# Antibody variants against the USP20 DUSP domain

The surface this antibody Fv covered comprised a helix, the loop following it and neighboring strands. It belonged to the DUSP domain of ubiquitin carboxyl-terminal hydrolase 20 from Pongo abelii.

Target: ALAKRRRIEIDTFIKLNKAFQAEESPGIIYCISMQWFREWEAFVKGKDNEPPGPIDNSRIAQVKGSGHVQLKQGADYGQISEETWTYLNSLYGGGPEIAIRQSV

Starting Fv: VH: QVQLQESGPGLVKPSETLSLTCTVSGFEDQPRNLHWVRQAPGKGLEWLGVIYHNGRTNYNTPFTSRLTISVDTSKNQFSLKLSSVTAADTAVYYCARRLVATLQHWGQGTLVTVSS VL: EIVLTQSPDFQSVTPKEKVTITCRASQSVHINLHWYQQKPDQSPKLLIKHDSVLLSGIPSRFSGSGSGTDFTLTINSLEAEDAATYYCQQKGSSSLTFGQGTKLEIK

Computed backbone of the complex, before any changes:
Amino acid sequence: ALAKRRRIEIDTFIKLNKAFQAEESPGIIYCISMQWFREWEAFVKGKDNEPPGPIDNSRIAQVKGSGHVQLKQGADYGQISEETWTYLNSLYGGGPEIAIRQSV
Amino acid sequence: QVQLQESGPGLVKPSETLSLTCTVSGFEDQPRNLHWVRQAPGKGLEWLGVIYHNGRTNYNTPFTSRLTISVDTSKNQFSLKLSSVTAADTAVYYCARRLVATLQHWGQGTLVTVSS
Amino acid sequence: EIVLTQSPDFQSVTPKEKVTITCRASQSVHINLHWYQQKPDQSPKLLIKHDSVLLSGIPSRFSGSGSGTDFTLTINSLEAEDAATYYCQQKGSSSLTFGQGTKLEIK
Repeated sequence: ALAKRRRIEIDTFIKLNKAFQAEESPGIIYCISMQWFREWEAFVKGKDNEPPGPIDNSRIAQVKGSGHVQLKQGADYGQISEETWTYLNSLYGGGPEIAIRQSV
Repeated sequence: QVQLQESGPGLVKPSETLSLTCTVSGFEDQPRNLHWVRQAPGKGLEWLGVIYHNGRTNYNTPFTSRLTISVDTSKNQFSLKLSSVTAADTAVYYCARRLVATLQHWGQGTLVTVSS
Repeated sequence: EIVLTQSPDFQSVTPKEKVTITCRASQSVHINLHWYQQKPDQSPKLLIKHDSVLLSGIPSRFSGSGSGTDFTLTINSLEAEDAATYYCQQKGSSSLTFGQGTKLEIK
């Protein structure tokens, strides 16, 4: 049951990520905490038996609003598609949602 | 494609428990993300809570002591229970499902009247 | 907790007029503000997602604008079928919030 759950989640993510990378101009993208994402990644790859909790973007949302601390893409947050956010959020819940309009 | 249908008793007595079911038909392999929203006659929309695929729930603060949202995965059915009801709980109750951005699939709603 | 306040609560309008409905958030929601239409005896219907993105099948007379705390839904040439109540909505970390609604009636 656990191995099947991990397989479904990682295969779905890979499929959605391929579709996202093929998309030339997605318009709307979502930010996701890299801290949370690494926990999820460890779980689905079998390196951790405990699944992650709800997605926790609270630190990213607070810092972007204040302007006091520079956040680095790849280290502090990742960018994912609306479809990937919806998938992960439907599984684990959490937030806040940080949707941004991608500049042309 | 996905259809949501609320069902349950239309009349509930004060102090009893309001109990509703939302049946989801269509795709079975999608993550379950089910919200309950109500609307008192002549009033606005009020979000009650959500249950996620992993079974975690979040409830709107006024309802945390009275509200239970659950799922029976074998029947693809979601349940709402609201205890200790009063006339103020008279409303149309909707189940709704998030698609890409926000709640896009809604059931037709079911009126629940709380009266002696 | 984020409160959404709509204005006006009610408006009686003539067909073909331009109608503007506002939604003000108590804290910034960036572009995570959505608009619903609810006709009498019907379920709410999503019109606009992320402030300004029109859903498929929604007439082009509807538009949305704004960001942060101040948002506007515009109907450029009102049709009789647009008589409905309109709600703005946002999603926080653990909860979902609707505005109180704006009811439009056609004269």

Every structure and outcome here came from computation, not from an assay. Binder residues carry VH or VL, unprefixed residues are the target's, and numbering is sequential along each chain. Each design was built on and compared with the reference, meaning the best design so far.

## The target's loop and its flanks

The binder with VL S93I was a far weaker predicted hit than the starting reference. VL Ser93, in CDR-L3, had rested against Pro96. The isoleucine variant could not be placed reliably on the target, so contacts could not explain the drop.

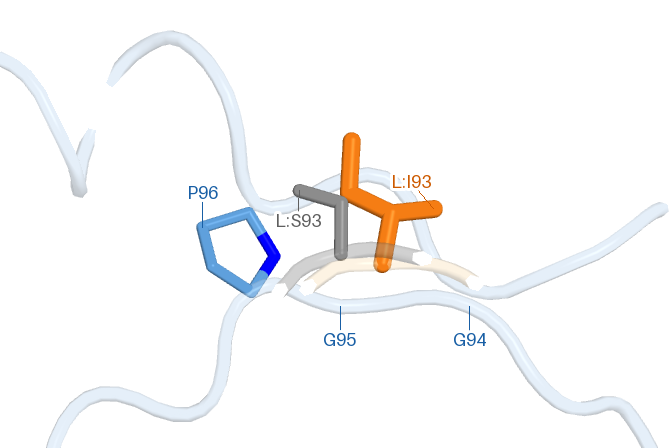
VL S93I near Gly94, Gly95 and Pro96, with the old side chain gray, the new one orange and target residues blue. Only one of the repeated predictions is pictured each time, with dashes for its possible hydrogen bonds; some don't hold up in repeat predictions, and the text doesn't count them.

The VH Y52T/N54F/R56I plus VL N32W variant was predicted to bind far worse. The original CDR-H2 residues had touched Gly93, Leu91 and Pro54, respectively, while VL Asn32 in CDR-L1 had hydrogen-bonded to the Glu97 backbone. No dependable pose emerged, and no single change could be blamed.

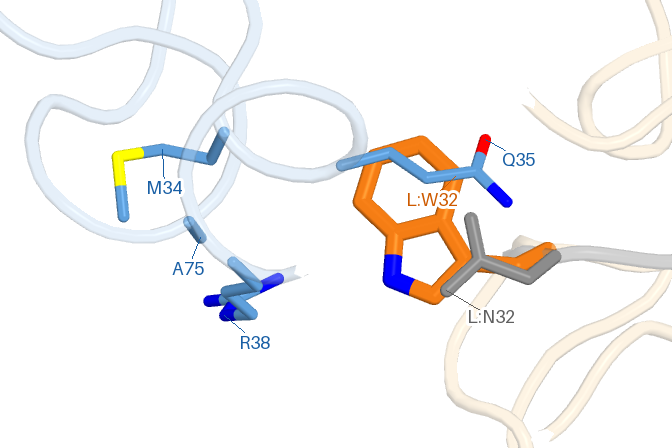
VL N32W with Met34, Gln35, Arg38 and Ala75, the old binder overlaid on the new pose.

Computed binding for VH R98I plus VL S93Y was essentially unaltered. In CDR-H3, isoleucine gave up the arginine's hydrogen bond to Asn89 and salt bridge to Glu97, and VL Lys91 also lost its bridge to Glu97. VL Tyr93 left Pro96 to spread over Pro54, Asp56, Gly94 and Gly95, perhaps compensating.

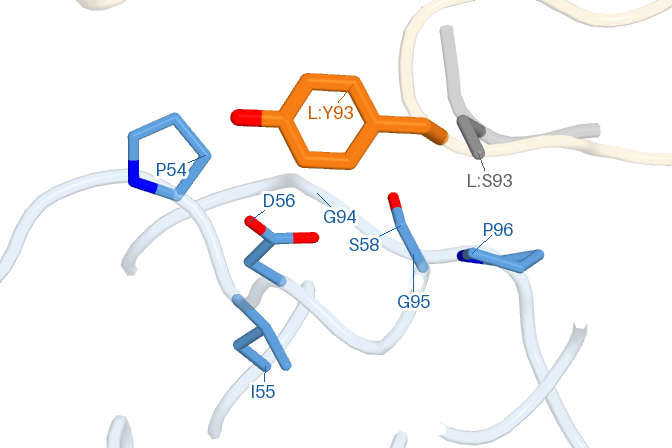
VL S93Y beside Pro54, Asp56, Gly94, Gly95 and Pro96.

Grafting VL H30N onto the reference improved its predicted grip, and this became the new reference. Neither residue at this CDR-L1 position held a steady contact with the target, leaving the gain unexplained.

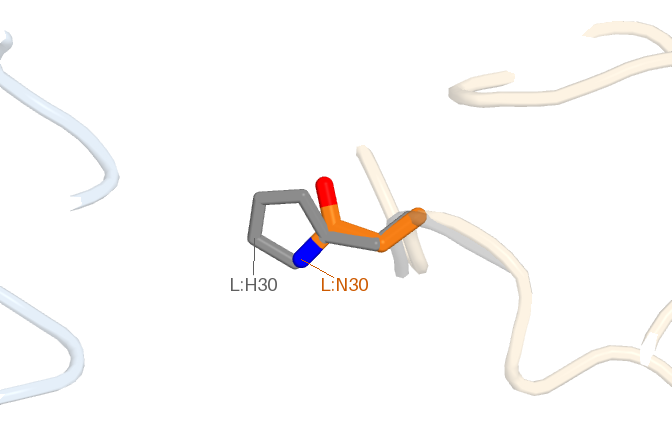
VL H30N, with no target residue near enough to draw.

## The helix and adjacent strands

With VH R32S/Y52H/V100N plus VL V53I, modelled affinity appeared far lower than the reference's. VH Arg32 had grazed Ser90, VH Tyr52 had lain against Ser90 and Gly93, VH Val100 against Glu82, and VL Val53 against Ile28. Disturbing that packing may have mattered, but the variant gave no trustworthy pose to check.

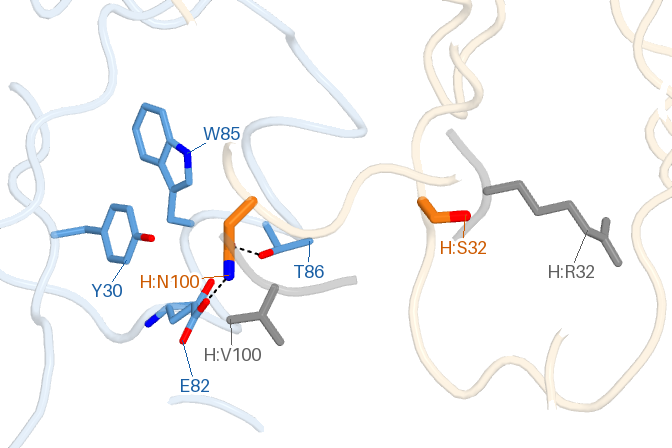
VH V100N/R32S with Tyr30, Glu82, Trp85 and Thr86, the old binder overlaid on the new pose.

The binder with VH N54L plus VL K91H was a stronger predicted hit and became the reference. VH Leu54 lost the asparagine's side-chain hydrogen bond to Leu91 but kept the backbone one, and nestled against Arg5, Leu91 and Tyr92. VL His91, in CDR-L3, surrendered the salt bridge to Glu97. Leucine plausibly suited that largely hydrophobic end of the helix, although neither change was tested alone.

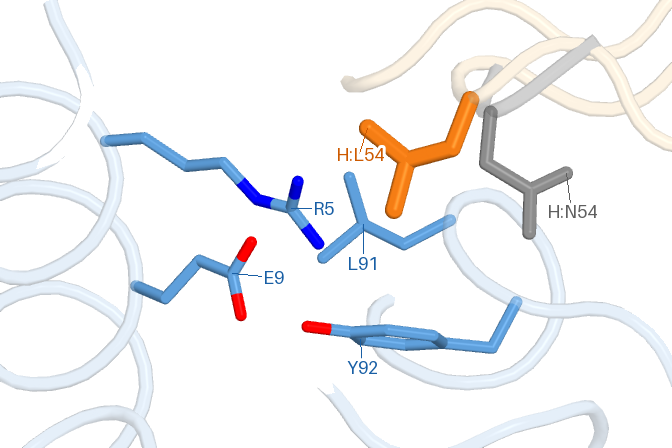
VH N54L among Arg5, Glu9, Leu91 and Tyr92.

The VL H50L variant was predicted to bind about as well and was not kept. In CDR-L2, leucine retained the histidine's contact with Ile28 but lost those with Tyr30, Glu82 and Arg101. The hydrogen bond to Tyr30 thus looked dispensable.

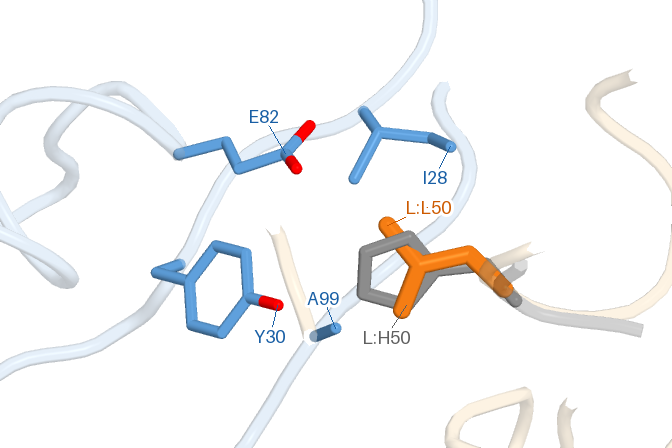
VL H50L beside Ile28, Tyr30, Glu82 and Ala99.

Computed binding for VH H53R was weaker. Arginine preserved the backbone hydrogen bond to Ser90 but not the histidine's packing against Leu91. Nearby, VH Pro31 lost its packing on both residues and VH Asn33 its hydrogen bond to Ser90. New contacts elsewhere apparently could not offset the poorer fit along the helix.

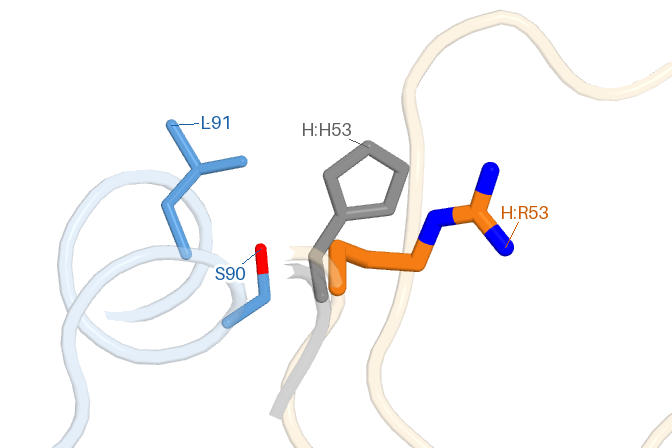
VH H53R next to Ser90 and Leu91.

## Around Glu97 and across to the helix

Grafting VL V53T/G92Y onto the reference left its predicted grip about the same, so the reference stood. VL Thr53 traded packing against Ile28 for a hydrogen bond to Arg101. VL Tyr92 kept the glycine's backbone bond to Glu97 and added packing against Pro96 and Glu97, while VH lost some helix contacts.

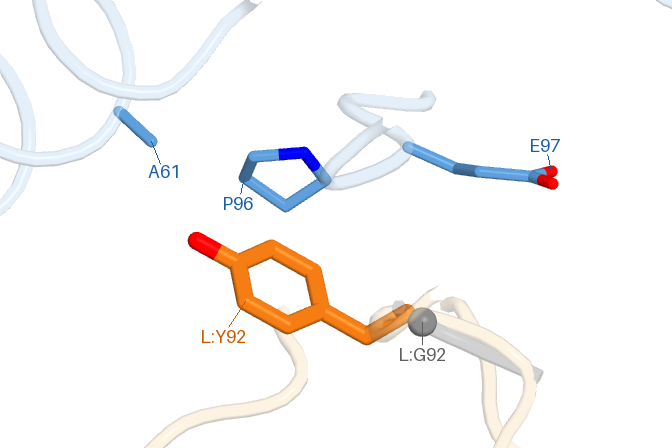
VL G92Y near Ala61, Pro96 and Glu97.

With VH R32F/N33Q plus VL N32I/G92Y, predicted affinity seemed slightly higher, and all four changes entered the reference. In CDR-H1, VH Gln33 kept the hydrogen bond to Ser90 and added one to Asn89, presumably through its longer reach. VH Phe32, like the arginine, only skimmed Ser90. VL Ile32 exchanged a bond to the Glu97 backbone for packing against Tyr30 and Glu97, and VL Tyr92 again covered Pro96 and Glu97. The small gain belonged to the set as a whole.

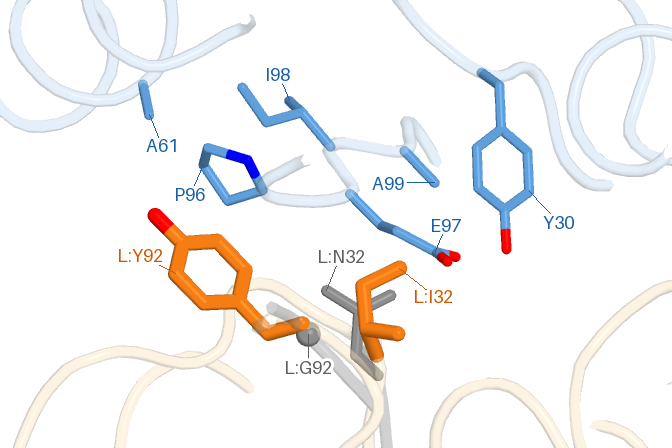
VL G92Y/N32I with Tyr30, Pro96, Glu97 and Ala99.

The binder with VH V100L plus VL D51G was a comparable predicted hit and was set aside. VH Leu100 retained the Glu82 contact and backbone bond to Thr86 while extending to Glu83. VL Gly51 lost the salt bridge to Arg101. Either the extra contacts balanced that loss, or the bridge contributed little.

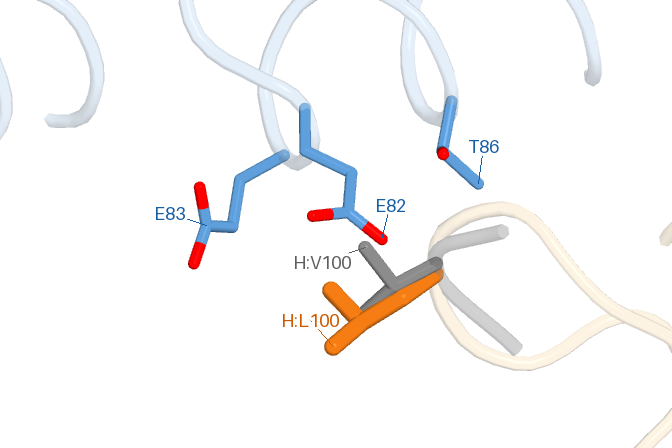
VH V100L against Glu82, Glu83 and Thr86.

The VH R98V/V100L plus VL I32N/H91S variant was expected to bind about as well, leaving the reference in place. VH Val98 lost the links to Asn89 and Glu97, and VH Leu100 touched only Glu83. Meanwhile, VL Asn32 and VL Ser91 both hydrogen-bonded to Glu97, the former to its backbone. Neutral donors may have stood in for the salt bridge.

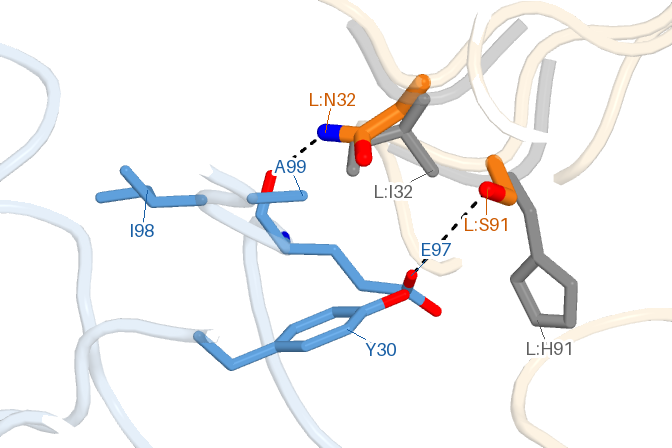
VL I32N/H91S near Tyr30, Glu97, Ile98 and Ala99.

## The strands and the interface rim

Computed binding for VL I32N/K49H/H50L/D51W was roughly unaltered, and the changes were dropped. VL Asn32 only brushed Tyr30 and Glu97, framework residue VL His49 lost the salt bridge to Glu82, and VL Leu50 kept just Ile28. VL Trp51 lay against Arg101 in place of a salt bridge. Aromatic rings often pair well with arginine, which may have cushioned the losses.

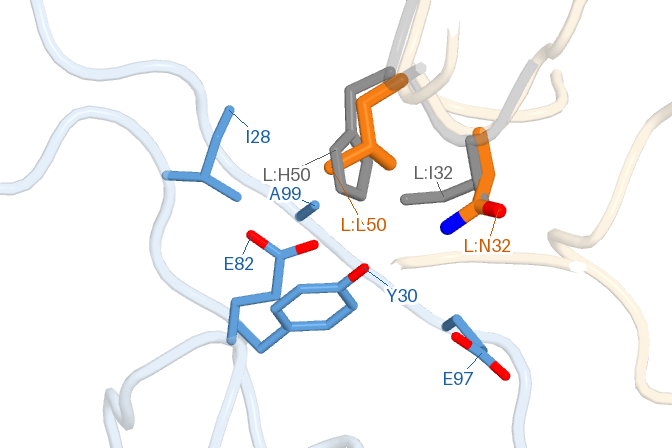
VL H50L/I32N with Ile28, Tyr30, Glu82 and Glu97.

Grafting VH Q30S onto the reference left its modelled grip much the same, and it was not retained. The CDR-H1 glutamine had scarcely reached Tyr87 and serine made no lasting contact, so little seemed at stake.

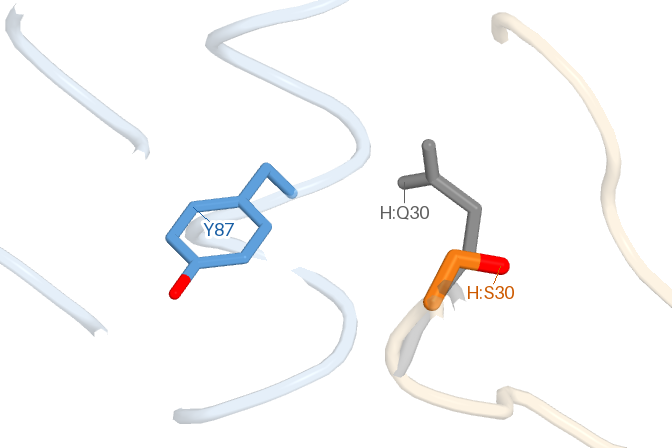
VH Q30S near Tyr87.

With VH Q30V plus VL N30W, predicted affinity appeared to match that of the reference, which stayed. VH Val30 made no steady contact. VL Trp30 replaced the asparagine's hydrogen bond to the Ala99 backbone, present in this reference, with packing against Lys64, Ile98 and Ile100, possibly an even trade.

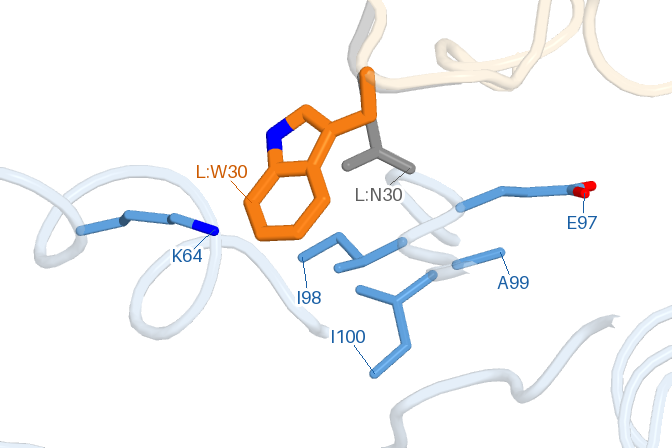
VL N30W beside Lys64, Ile98, Ala99 and Ile100.

## The whole interface

The best design carried VH R32F/N33Q/N54L and VL H30N/N32I/K91H/G92Y. It was predicted to bind far better than the start, with a confidently modelled interface.

Best Fv: VH: QVQLQESGPGLVKPSETLSLTCTVSGFEDQPFQLHWVRQAPGKGLEWLGVIYHLGRTNYNTPFTSRLTISVDTSKNQFSLKLSSVTAADTAVYYCARRLVATLQHWGQGTLVTVSS VL: EIVLTQSPDFQSVTPKEKVTITCRASQSVNIILHWYQQKPDQSPKLLIKHDSVLLSGIPSRFSGSGSGTDFTLTINSLEAEDAATYYCQQHYSSSLTFGQGTKLEIK

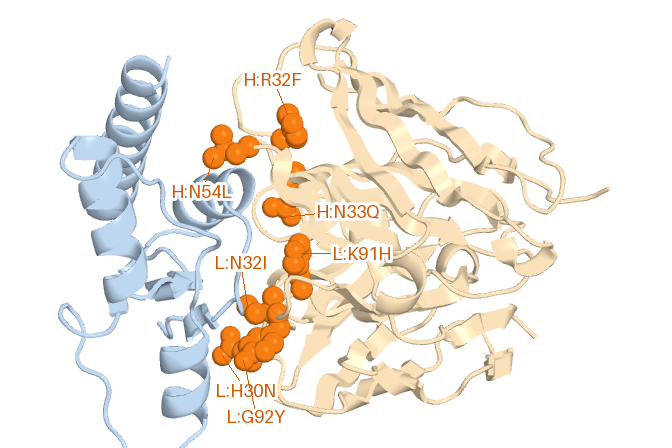
The final complex, with the target pale blue, the binder pale orange and side chains differing from the start as orange spheres.

On the helix, the predictions favored rings and nonpolar side chains around Leu91, supplied by VH Pro31, VH His53 and VH Leu54. Beside them sat an aromatic VH Tyr52 over Ser90 and Gly93, and a polar VH Gln33 bonding to Asn89 and Ser90. Valine or leucine served at VH 100. Along the loop and strands, the preferred combination was VL Asn30, the only change to help in isolation, with packing from VL Ile31, VL Ile32 and VL Tyr92.

Salt bridges to Glu82, Glu97 and Arg101 looked negotiable, though each was removed only alongside other changes. The predictions argued against isoleucine at VL 93, arginine at VH 53, and both combinations that replaced VH Tyr52, although that tyrosine's own contribution was never isolated.